# Nanobody design review: a Paenibacillus DUF1858 protein

The target is a DUF1858 domain-containing protein from Paenibacillus.

Target sequence: MNKTLDLTKTVFDLCATDPEIIRIMQSLGFEQIANPVLLNTAGRIMTIPRGAKARGIDMDVIMDTFEREGYHVIGKEGNRNE

Starting nanobody, numbered sequentially along the chain: QVQLQESGGGLVQPGGSLRLSCAASGSPISKYLVGWYRQAPGKQREQVATIFDDDDTYYADSVKGRFTISRDNAKNTVYLQMNSLKPEDTAVYYCNALRLYRSGAVTLSWGQGTQVTVSS

The two are predicted to dock like this:
Amino acid sequence: MNKTLDLTKTVFDLCATDPEIIRIMQSLGFEQIANPVLLNTAGRIMTIPRGAKARGIDMDVIMDTFEREGYHVIGKEGNRNE
Amino acid sequence: QVQLQESGGGLVQPGGSLRLSCAASGSPISKYLVGWYRQAPGKQREQVATIFDDDDTYYADSVKGRFTISRDNAKNTVYLQMNSLKPEDTAVYYCNALRLYRSGAVTLSWGQGTQVTVSS
């Protein structure tokens, strides 16, 4: 499985191209990620690292979860050194 | 619950300026992502500008260089400075406040809107 999660993309872009990302993020506690009103407002500028920061969730937990689901995670380097 | 009240709309000539205010009550506006949106008759509501809780900003391409979003935490208010206004900017302008809680709960509150009309 050669799925890619690009952390530099917006939540809107990620969800539009890969609906499985919605399910995984919901399992991590982001229940409102699929709400179309929120997706079309905040989701067009929100990224997974920004949402994780707001929730107080360690990006390592999120990345490990996606890797277990078969994703290759790429993108923002700075979130590893928090 | 945060409550929002827009003000500052009106009738202005092309090339003119207006400053919209989004005054918050019930909660500190600094805890929210605050956005300005607009809706012209017969069109979908569109995002105009957003200010994040860390002061980063976003602007739609159609308003970049002309509009500026800012926040005054002491007045619990977010502003939209609109310069070089065009007839295409005519719309009802709405602010909203979005908060994502550590629990995963999300709240979204809207103001009632303020009319901006750009016409000679």

All structures here are predicted, and every verdict on binding is computed from them rather than measured.

## 1. Asp56Ala and Tyr58Arg

In the binder's CDR2, Asp56 forms a salt bridge with target Arg50, and Tyr58 rests against target Ile45. Replacing both is predicted to be beneficial, and this mutant becomes the working design. Ala56 only grazes Arg50, while Arg58 hydrogen-bonds to the backbone of target Thr8. The long arginine may reach a polar partner that tyrosine cannot, though either change could explain the gain.

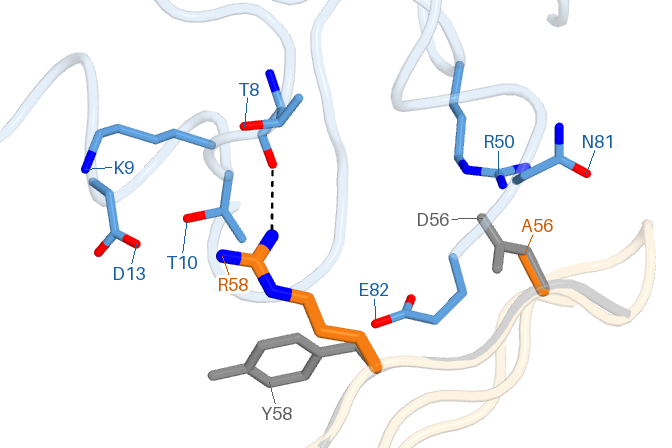
Tyr58Arg and Asp56Ala near target Thr8, Arg50 and Glu82, with the old binder laid onto the new pose, old side chains gray, new ones orange and target residues blue. The close-ups each come from a single predicted structure, whose polar contacts are dashed; a bond that most other predictions lack is treated as absent in the text.

## 2. Asp55Gly and Leu100Ile

Binder Asp55 has no steady contact, while Leu100 in CDR3 lies against target Met46, Gly51, Ala54 and Arg55. The pair is predicted to be neutral and is not kept. Gly55 also stays clear of the target, and Ile100 retains Ala54 and Arg55. A similarly sized hydrophobic side chain appears to serve about as well.

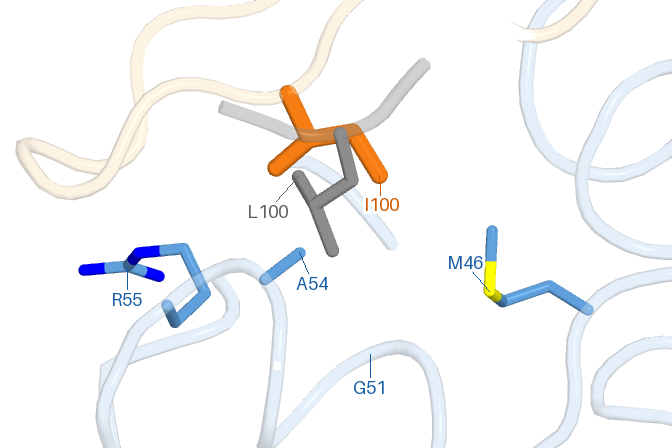
Leu100Ile beside target Met46, Gly51, Ala54 and Arg55.

## 3. Leu33Val and Gly104Met

Leu33 in CDR1 contacts target Met46, and Gly104 in CDR3 brushes target Gln32 and Arg55. These changes are predicted to be deleterious. The mutant cannot be placed confidently, so its contacts are unknown. Losing glycine's backbone freedom may disturb CDR3, but the valine could also contribute.

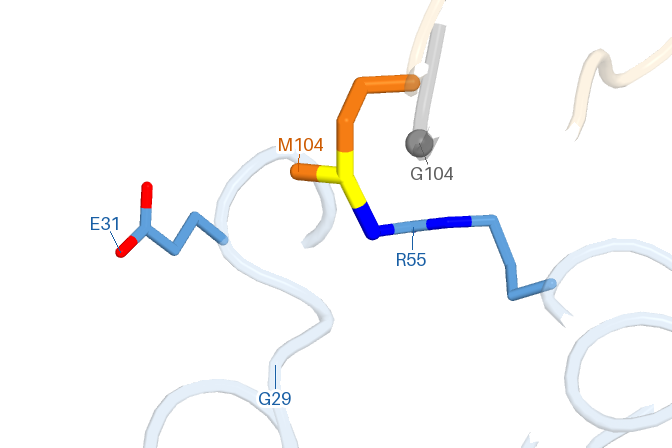
Gly104Met near target Gly29, Glu31 and Arg55.

## 4. Phe52Ile and Tyr101Trp

Binder Phe52 lies against target Arg50, while Tyr101 only skims target Ala54 and Arg55. The predicted effect is deleterious, and no reliable binding geometry emerges. An aromatic face suits arginine's flat, charged end, an interaction that isoleucine cannot offer. The bulkier tryptophan is another possible cause.

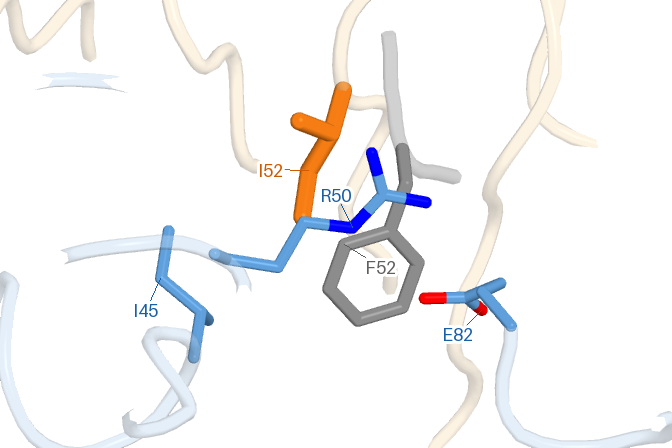
Phe52Ile with target Ile45, Arg50 and Glu82.

## 5. Phe52Leu and Tyr101Asn

This mutant replaces the same rings, Phe52 against target Arg50 and Tyr101 at the edge of target Ala54 and Arg55. It too is predicted to be deleterious, with an uncertain placement. Since position 101 has little contact to lose, the missing phenylalanine is a plausible shared cause, although Tyr101 could help shape its own loop.

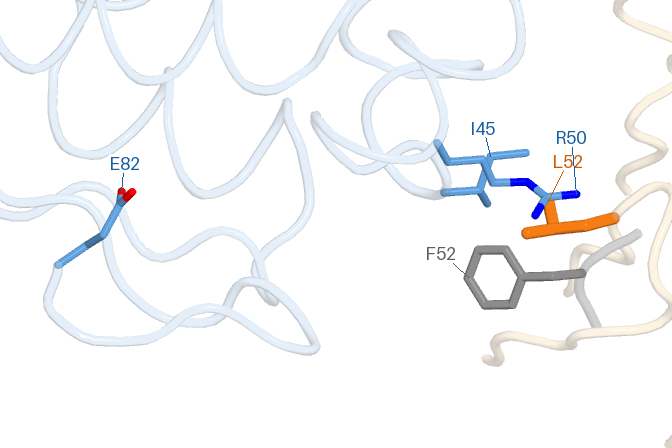
Phe52Leu near target Ile45, Arg50 and Glu82.

## 6. Leu33Ala and Leu108Met

Binder Leu33 touches target Met46, and Leu108 in CDR3 meets target Thr41. Together the changes are predicted to be beneficial, and both enter the working design. Ala33 makes only a glancing contact with target Ile45, while Met108 stays against Thr41. A smaller residue at 33 may let its neighbors settle closer, or flexible methionine may fit the threonine better. The contacts alone do not explain the gain.

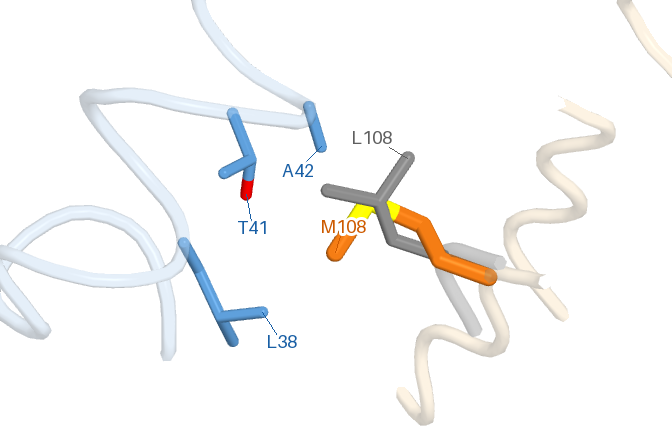
Leu108Met beside target Leu38, Thr41 and Ala42.

## 7. Leu100Asp and Tyr101Asp

In the working design, Leu100 covers target Gly51, Ala54 and Arg55, and Tyr101 lightly touches the latter two. Making both acidic is predicted to be deleterious. Asp100 keeps Ala54 and forms a salt bridge with Arg55, Asp101 remains peripheral, and binder Asp54 gains a salt bridge with target Lys53. However, binder Arg102 loses its backbone hydrogen bond to Arg55. The new charge pairs apparently fail to repay that loss and the cost of stripping water from carboxylates.

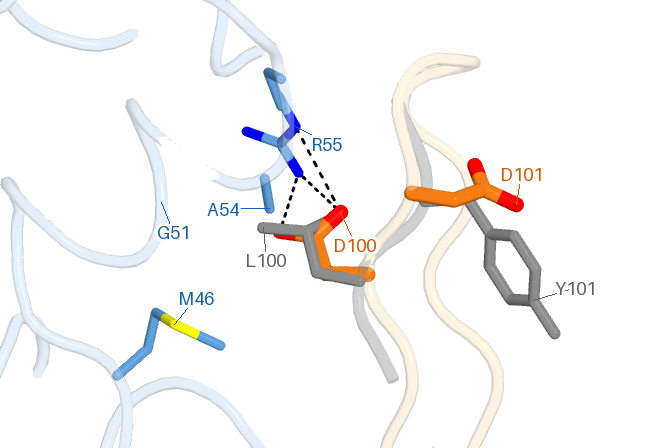
Leu100Asp and Tyr101Asp with target Met46, Gly51, Ala54 and Arg55.

## 8. Phe52Leu and Asp54Glu

Binder Phe52 now contacts target Ile45 as well as Arg50, and binder Asp54 forms a salt bridge with that arginine. The mutant is predicted to be strongly deleterious and has no dependable pose. Glutamate preserves the charge but reaches farther, so the changes may disturb both the ring contact and the ion pair at Arg50.

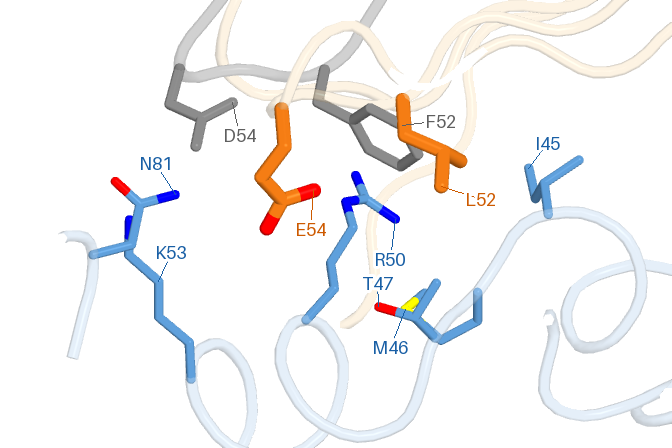
Phe52Leu and Asp54Glu near target Ile45, Arg50 and Lys53.

## 9. Phe52Ile and Arg58Met

Phe52 bridges target Ile45 and Arg50, while binder Arg58 has only light contact with target Thr8, Thr10 and Ile45. Changing both is predicted to be severely deleterious, leaving the binding mode unresolved. Methionine lacks arginine's charge and hydrogen-bond donors, which may compound the loss of the ring.

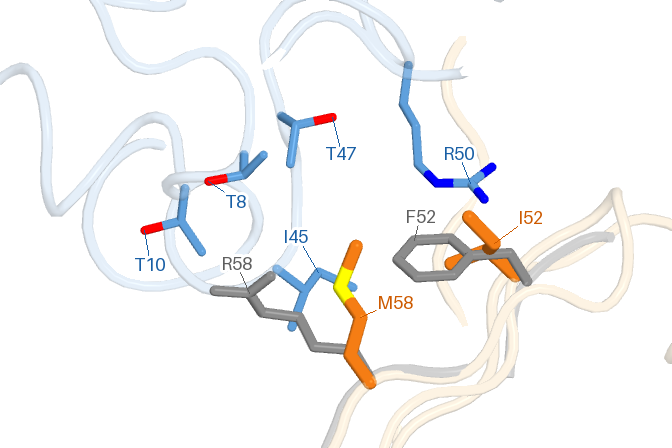
Arg58Met and Phe52Ile near target Thr8, Thr10, Ile45 and Arg50, with the mutant laid onto the earlier design's pose.

## 10. Phe52Asn and Met108Asn

Binder Phe52 sits against target Ile45 and Arg50, and Met108 against target Thr41. The prediction is strongly deleterious, with no trustworthy arrangement of the complex. Short, polar asparagines probably cannot replace the nonpolar surface at these separate parts of the interface.

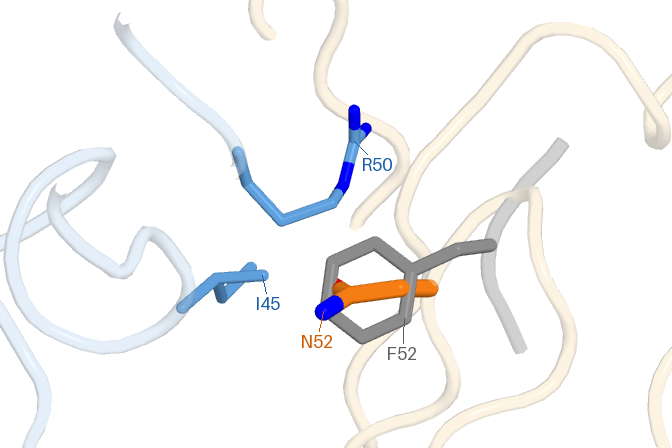
Phe52Asn beside target Ile45 and Arg50.

## 11. Phe52Asp and Leu100Trp

The outgoing residues are Phe52, on target Ile45 and Arg50, and Leu100, on target Gly51, Ala54 and Arg55. Their replacement is predicted to be highly deleterious. Asp52 forms a salt bridge with Arg50 but leaves Ile45, and binder Asp54 loses its own bridge. Trp100 contacts target Ala42, Met46 and Ala54 but not Arg55. Binder Gln47 also parts from Ile45, and Arg102 no longer lies against Arg55. The acid seems merely to displace an existing partner, while tryptophan may be too large to sit as leucine does.

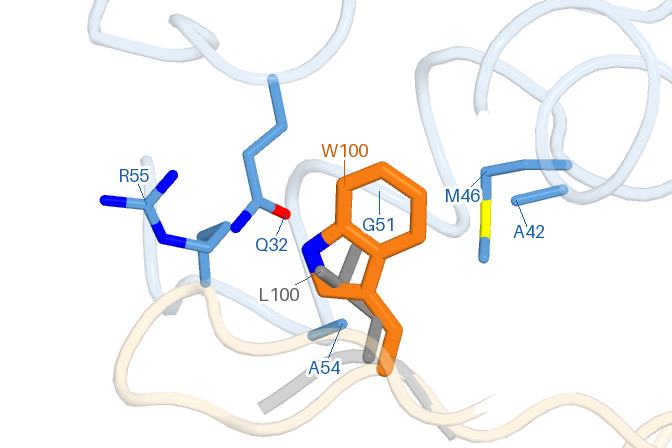
Leu100Trp among target Ala42, Met46, Ala54 and Arg55.

## 12. Ala56Pro and Arg102Tyr

Binder Ala56 grazes target Arg50, whereas Arg102 lies along target Arg55 and makes a backbone hydrogen bond to it. This combination is predicted to be strongly deleterious, and its position on the target is uncertain. Proline may distort the CDR2 turn, and a rigid ring at 102 may misalign the backbone bond.

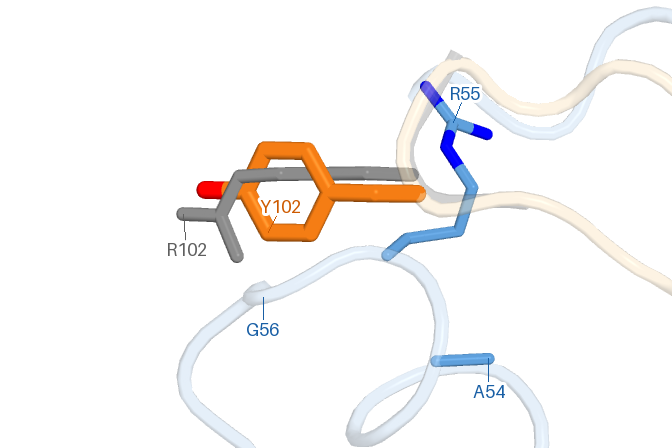
Arg102Tyr near target Ala54, Arg55 and Gly56.

## 13. Ser103Gly and Gly104Phe

Both CDR3 residues are peripheral, with Ser103 skimming target Arg55 and Gly104 skimming target Gln32 and Arg55. The changes are predicted to be severely deleterious, and no convincing complex results. With so little direct contact at stake, an altered loop shape is a likely explanation. A glycine at 103 apparently cannot stand in for the one at 104.

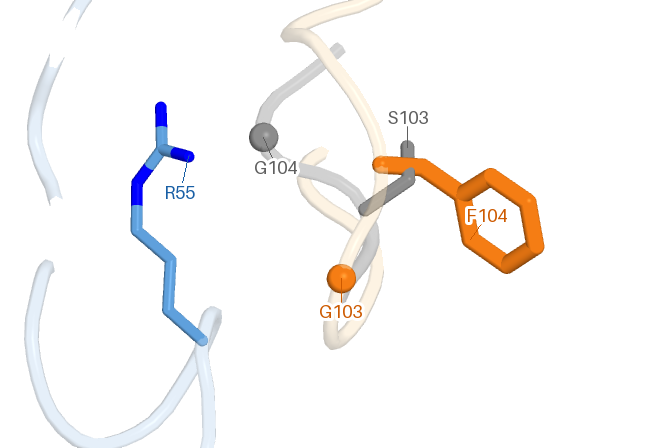
Gly104Phe and Ser103Gly next to target Arg55.

## 14. Phe52Tyr and Gly104His

Binder Phe52 contacts target Ile45 and Arg50, while Gly104 just reaches target Gln32 and Arg55. The mutant is predicted to be deleterious. Tyr52 keeps the ring's partners and hydrogen-bonds to the Ile45 backbone. His104 hydrogen-bonds to target Glu31 and, through its backbone, to Gln32, and binder Leu100 picks up target Met46. Yet binder Arg102 loses both its hydrogen bond and its packing with Arg55, and Val106 leaves target Leu38. CDR3 seems to trade its established contacts for less useful ones.

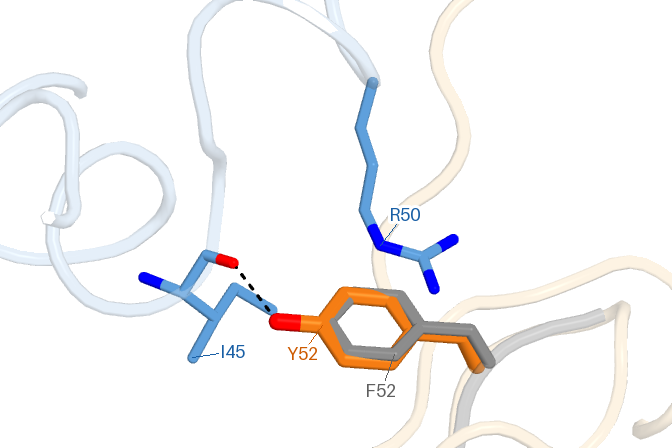
Phe52Tyr with target Ile45 and Arg50.

## 15. Phe52Ile and Leu98Phe

Phe52 rests on target Ile45 and Arg50, and Leu98 in CDR3 on target Ala42 and Ile45. A deleterious effect is predicted. Both replacements keep those partners, and Phe98 adds target Met46. Binder Ala33 closes on Ile45 as Gln47 leaves it, and binder Asp53 gains a salt bridge with Arg50. These contacts do not explain the decline, though it fits the other mutants lacking Phe52.

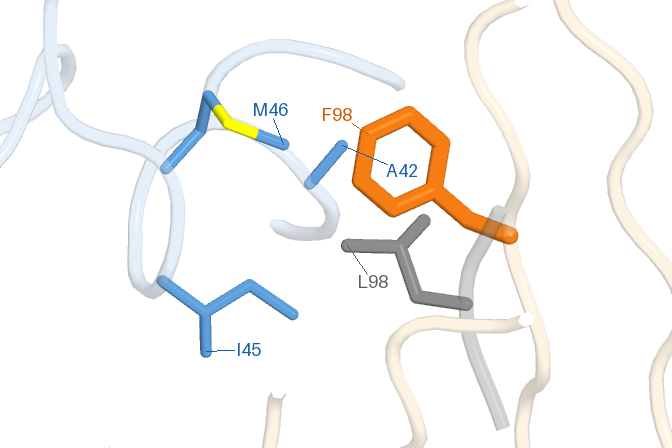
Leu98Phe beside target Ala42, Ile45 and Met46.

## 16. Phe52Tyr and Leu100Lys

Here the changes fall on Phe52, against target Ile45 and Arg50, and Leu100, against target Gly51, Ala54 and Arg55. They are predicted to be strongly deleterious, with no well-defined pose. Lysine would bring a positive charge to a largely nonpolar patch beside Arg55. Tyrosine appears in an earlier deleterious mutant, so it may share the blame.

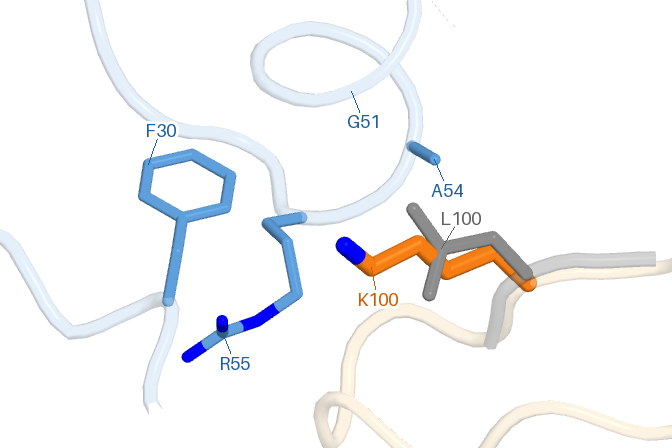
Leu100Lys near target Phe30, Gly51, Ala54 and Arg55.

## 17. Phe52Asp and Arg102Trp

Binder Phe52 engages target Ile45 and Arg50, and Arg102 holds target Arg55 through packing and a backbone hydrogen bond. The outcome is predicted to be highly deleterious, and the binder cannot be located with confidence. The mutant may weaken the hold on both target arginines at once, removing a ring from CDR2 and crowding CDR3 with another.

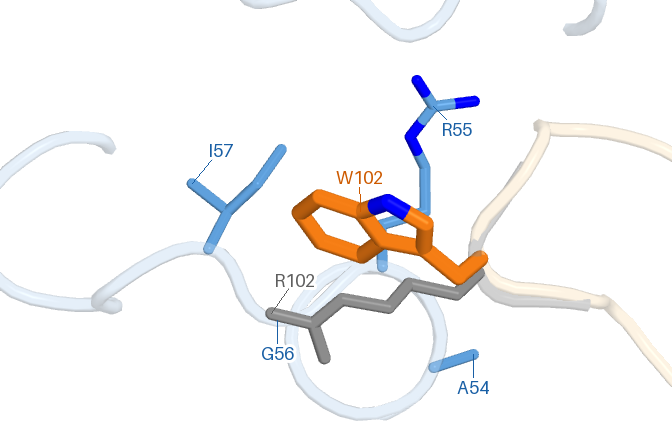
Arg102Trp near target Ala54, Arg55, Gly56 and Ile57.

## 18. Gly104Tyr and Val106Asn

Binder Gly104 brushes target Gln32 and Arg55, and Val106 sits against target Leu38. This pair is predicted to be deleterious. Tyr104 stays marginal, and Asn106 only grazes Gln32 and Leu38. Binder Tyr101 gains contact with target Ala54, but Leu100 loses Ala54 and Arg55, and Arg102 loses its backbone hydrogen bond. As with His104, the loop appears to shift, and polar asparagine is probably a poor partner for leucine.

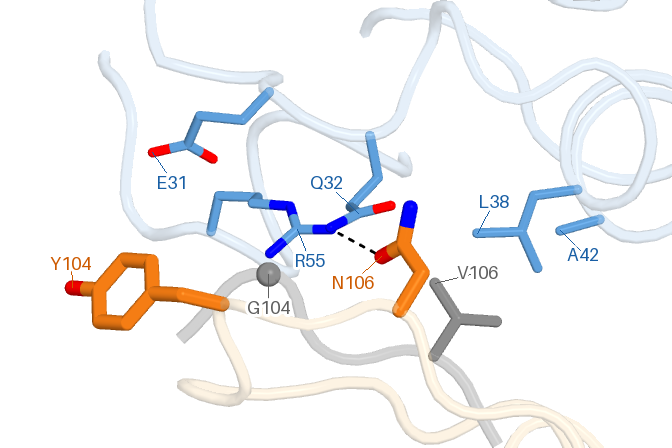
Gly104Tyr and Val106Asn with target Glu31, Gln32, Leu38 and Arg55.

## 19. Thr50Leu and Leu100Ile

Thr50 in CDR2 touches target Ile45, and Leu100 covers target Gly51, Ala54 and Arg55. The mutant is predicted to be strongly beneficial and becomes the working design. Leu50 stays on Ile45, which binder Gln47 leaves, and Ile100 contacts target Met46, Ala54 and Arg55. Binder Arg58 gains a hydrogen bond to the Ile45 backbone, and the Thr57 backbone bonds to target Asn81 and the backbone of Glu82.

Leucine plausibly matches Ile45 better than polar threonine does, reseating CDR2. Leu100Ile was part of a neutral pair in mutant 2, but that had a different partner and background, so neither change is isolated.

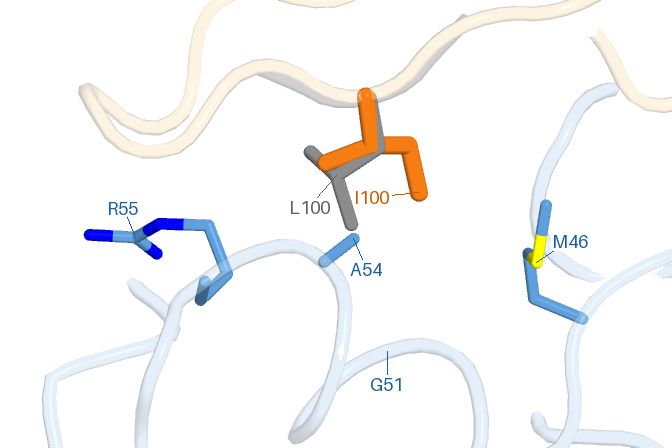
Leu100Ile against target Met46, Gly51, Ala54 and Arg55.

## What the predictions favor

Mutant 19 is the best design overall, with a confidently modelled interface and a large predicted gain over the start. It carries Leu33Ala, Thr50Leu, Asp56Ala, Tyr58Arg, Leu100Ile and Leu108Met.

Final sequence: QVQLQESGGGLVQPGGSLRLSCAASGSPISKYAVGWYRQAPGKQREQVALIFDDDATRYADSVKGRFTISRDNAKNTVYLQMNSLKPEDTAVYYCNALRIYRSGAVTMSWGQGTQVTVSS

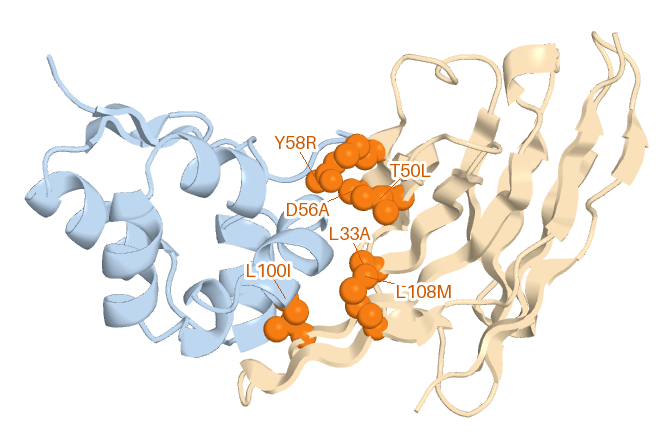
The whole final complex, with the target pale blue, the binder pale orange and side chains that differ from the start shown as orange spheres.

The predictions favor hydrophobic coverage of target Ala42, Ile45 and Met46, supplied by binder Leu50, Phe52 and Leu98. Nonpolar Val106 and Met108 extend that coverage to target Leu38 and Thr41, and a small alanine is accommodated at binder position 33.

At target Arg50, the preferred arrangement is the Phe52 ring plus a salt bridge from binder Asp54. At target Ala54 and Arg55, it is leucine or isoleucine at binder position 100, with Arg102 supplying packing and a backbone hydrogen bond. Binder Thr57 and Arg58 add a polar edge, including a salt bridge from Arg58 to target Glu82, although contacts at the very end of a chain deserve caution.

Because changes come in pairs, the warnings rest on patterns. Every mutant replacing binder Phe52 or Gly104 is predicted to be deleterious, as are those with a charged residue or tryptophan at 100, an aromatic at 102, or asparagine at 106 or 108. The predictions favor preserving the nonpolar fit and the CDR3 contacts with target Arg55 over adding salt bridges or hydrogen bonds at their expense.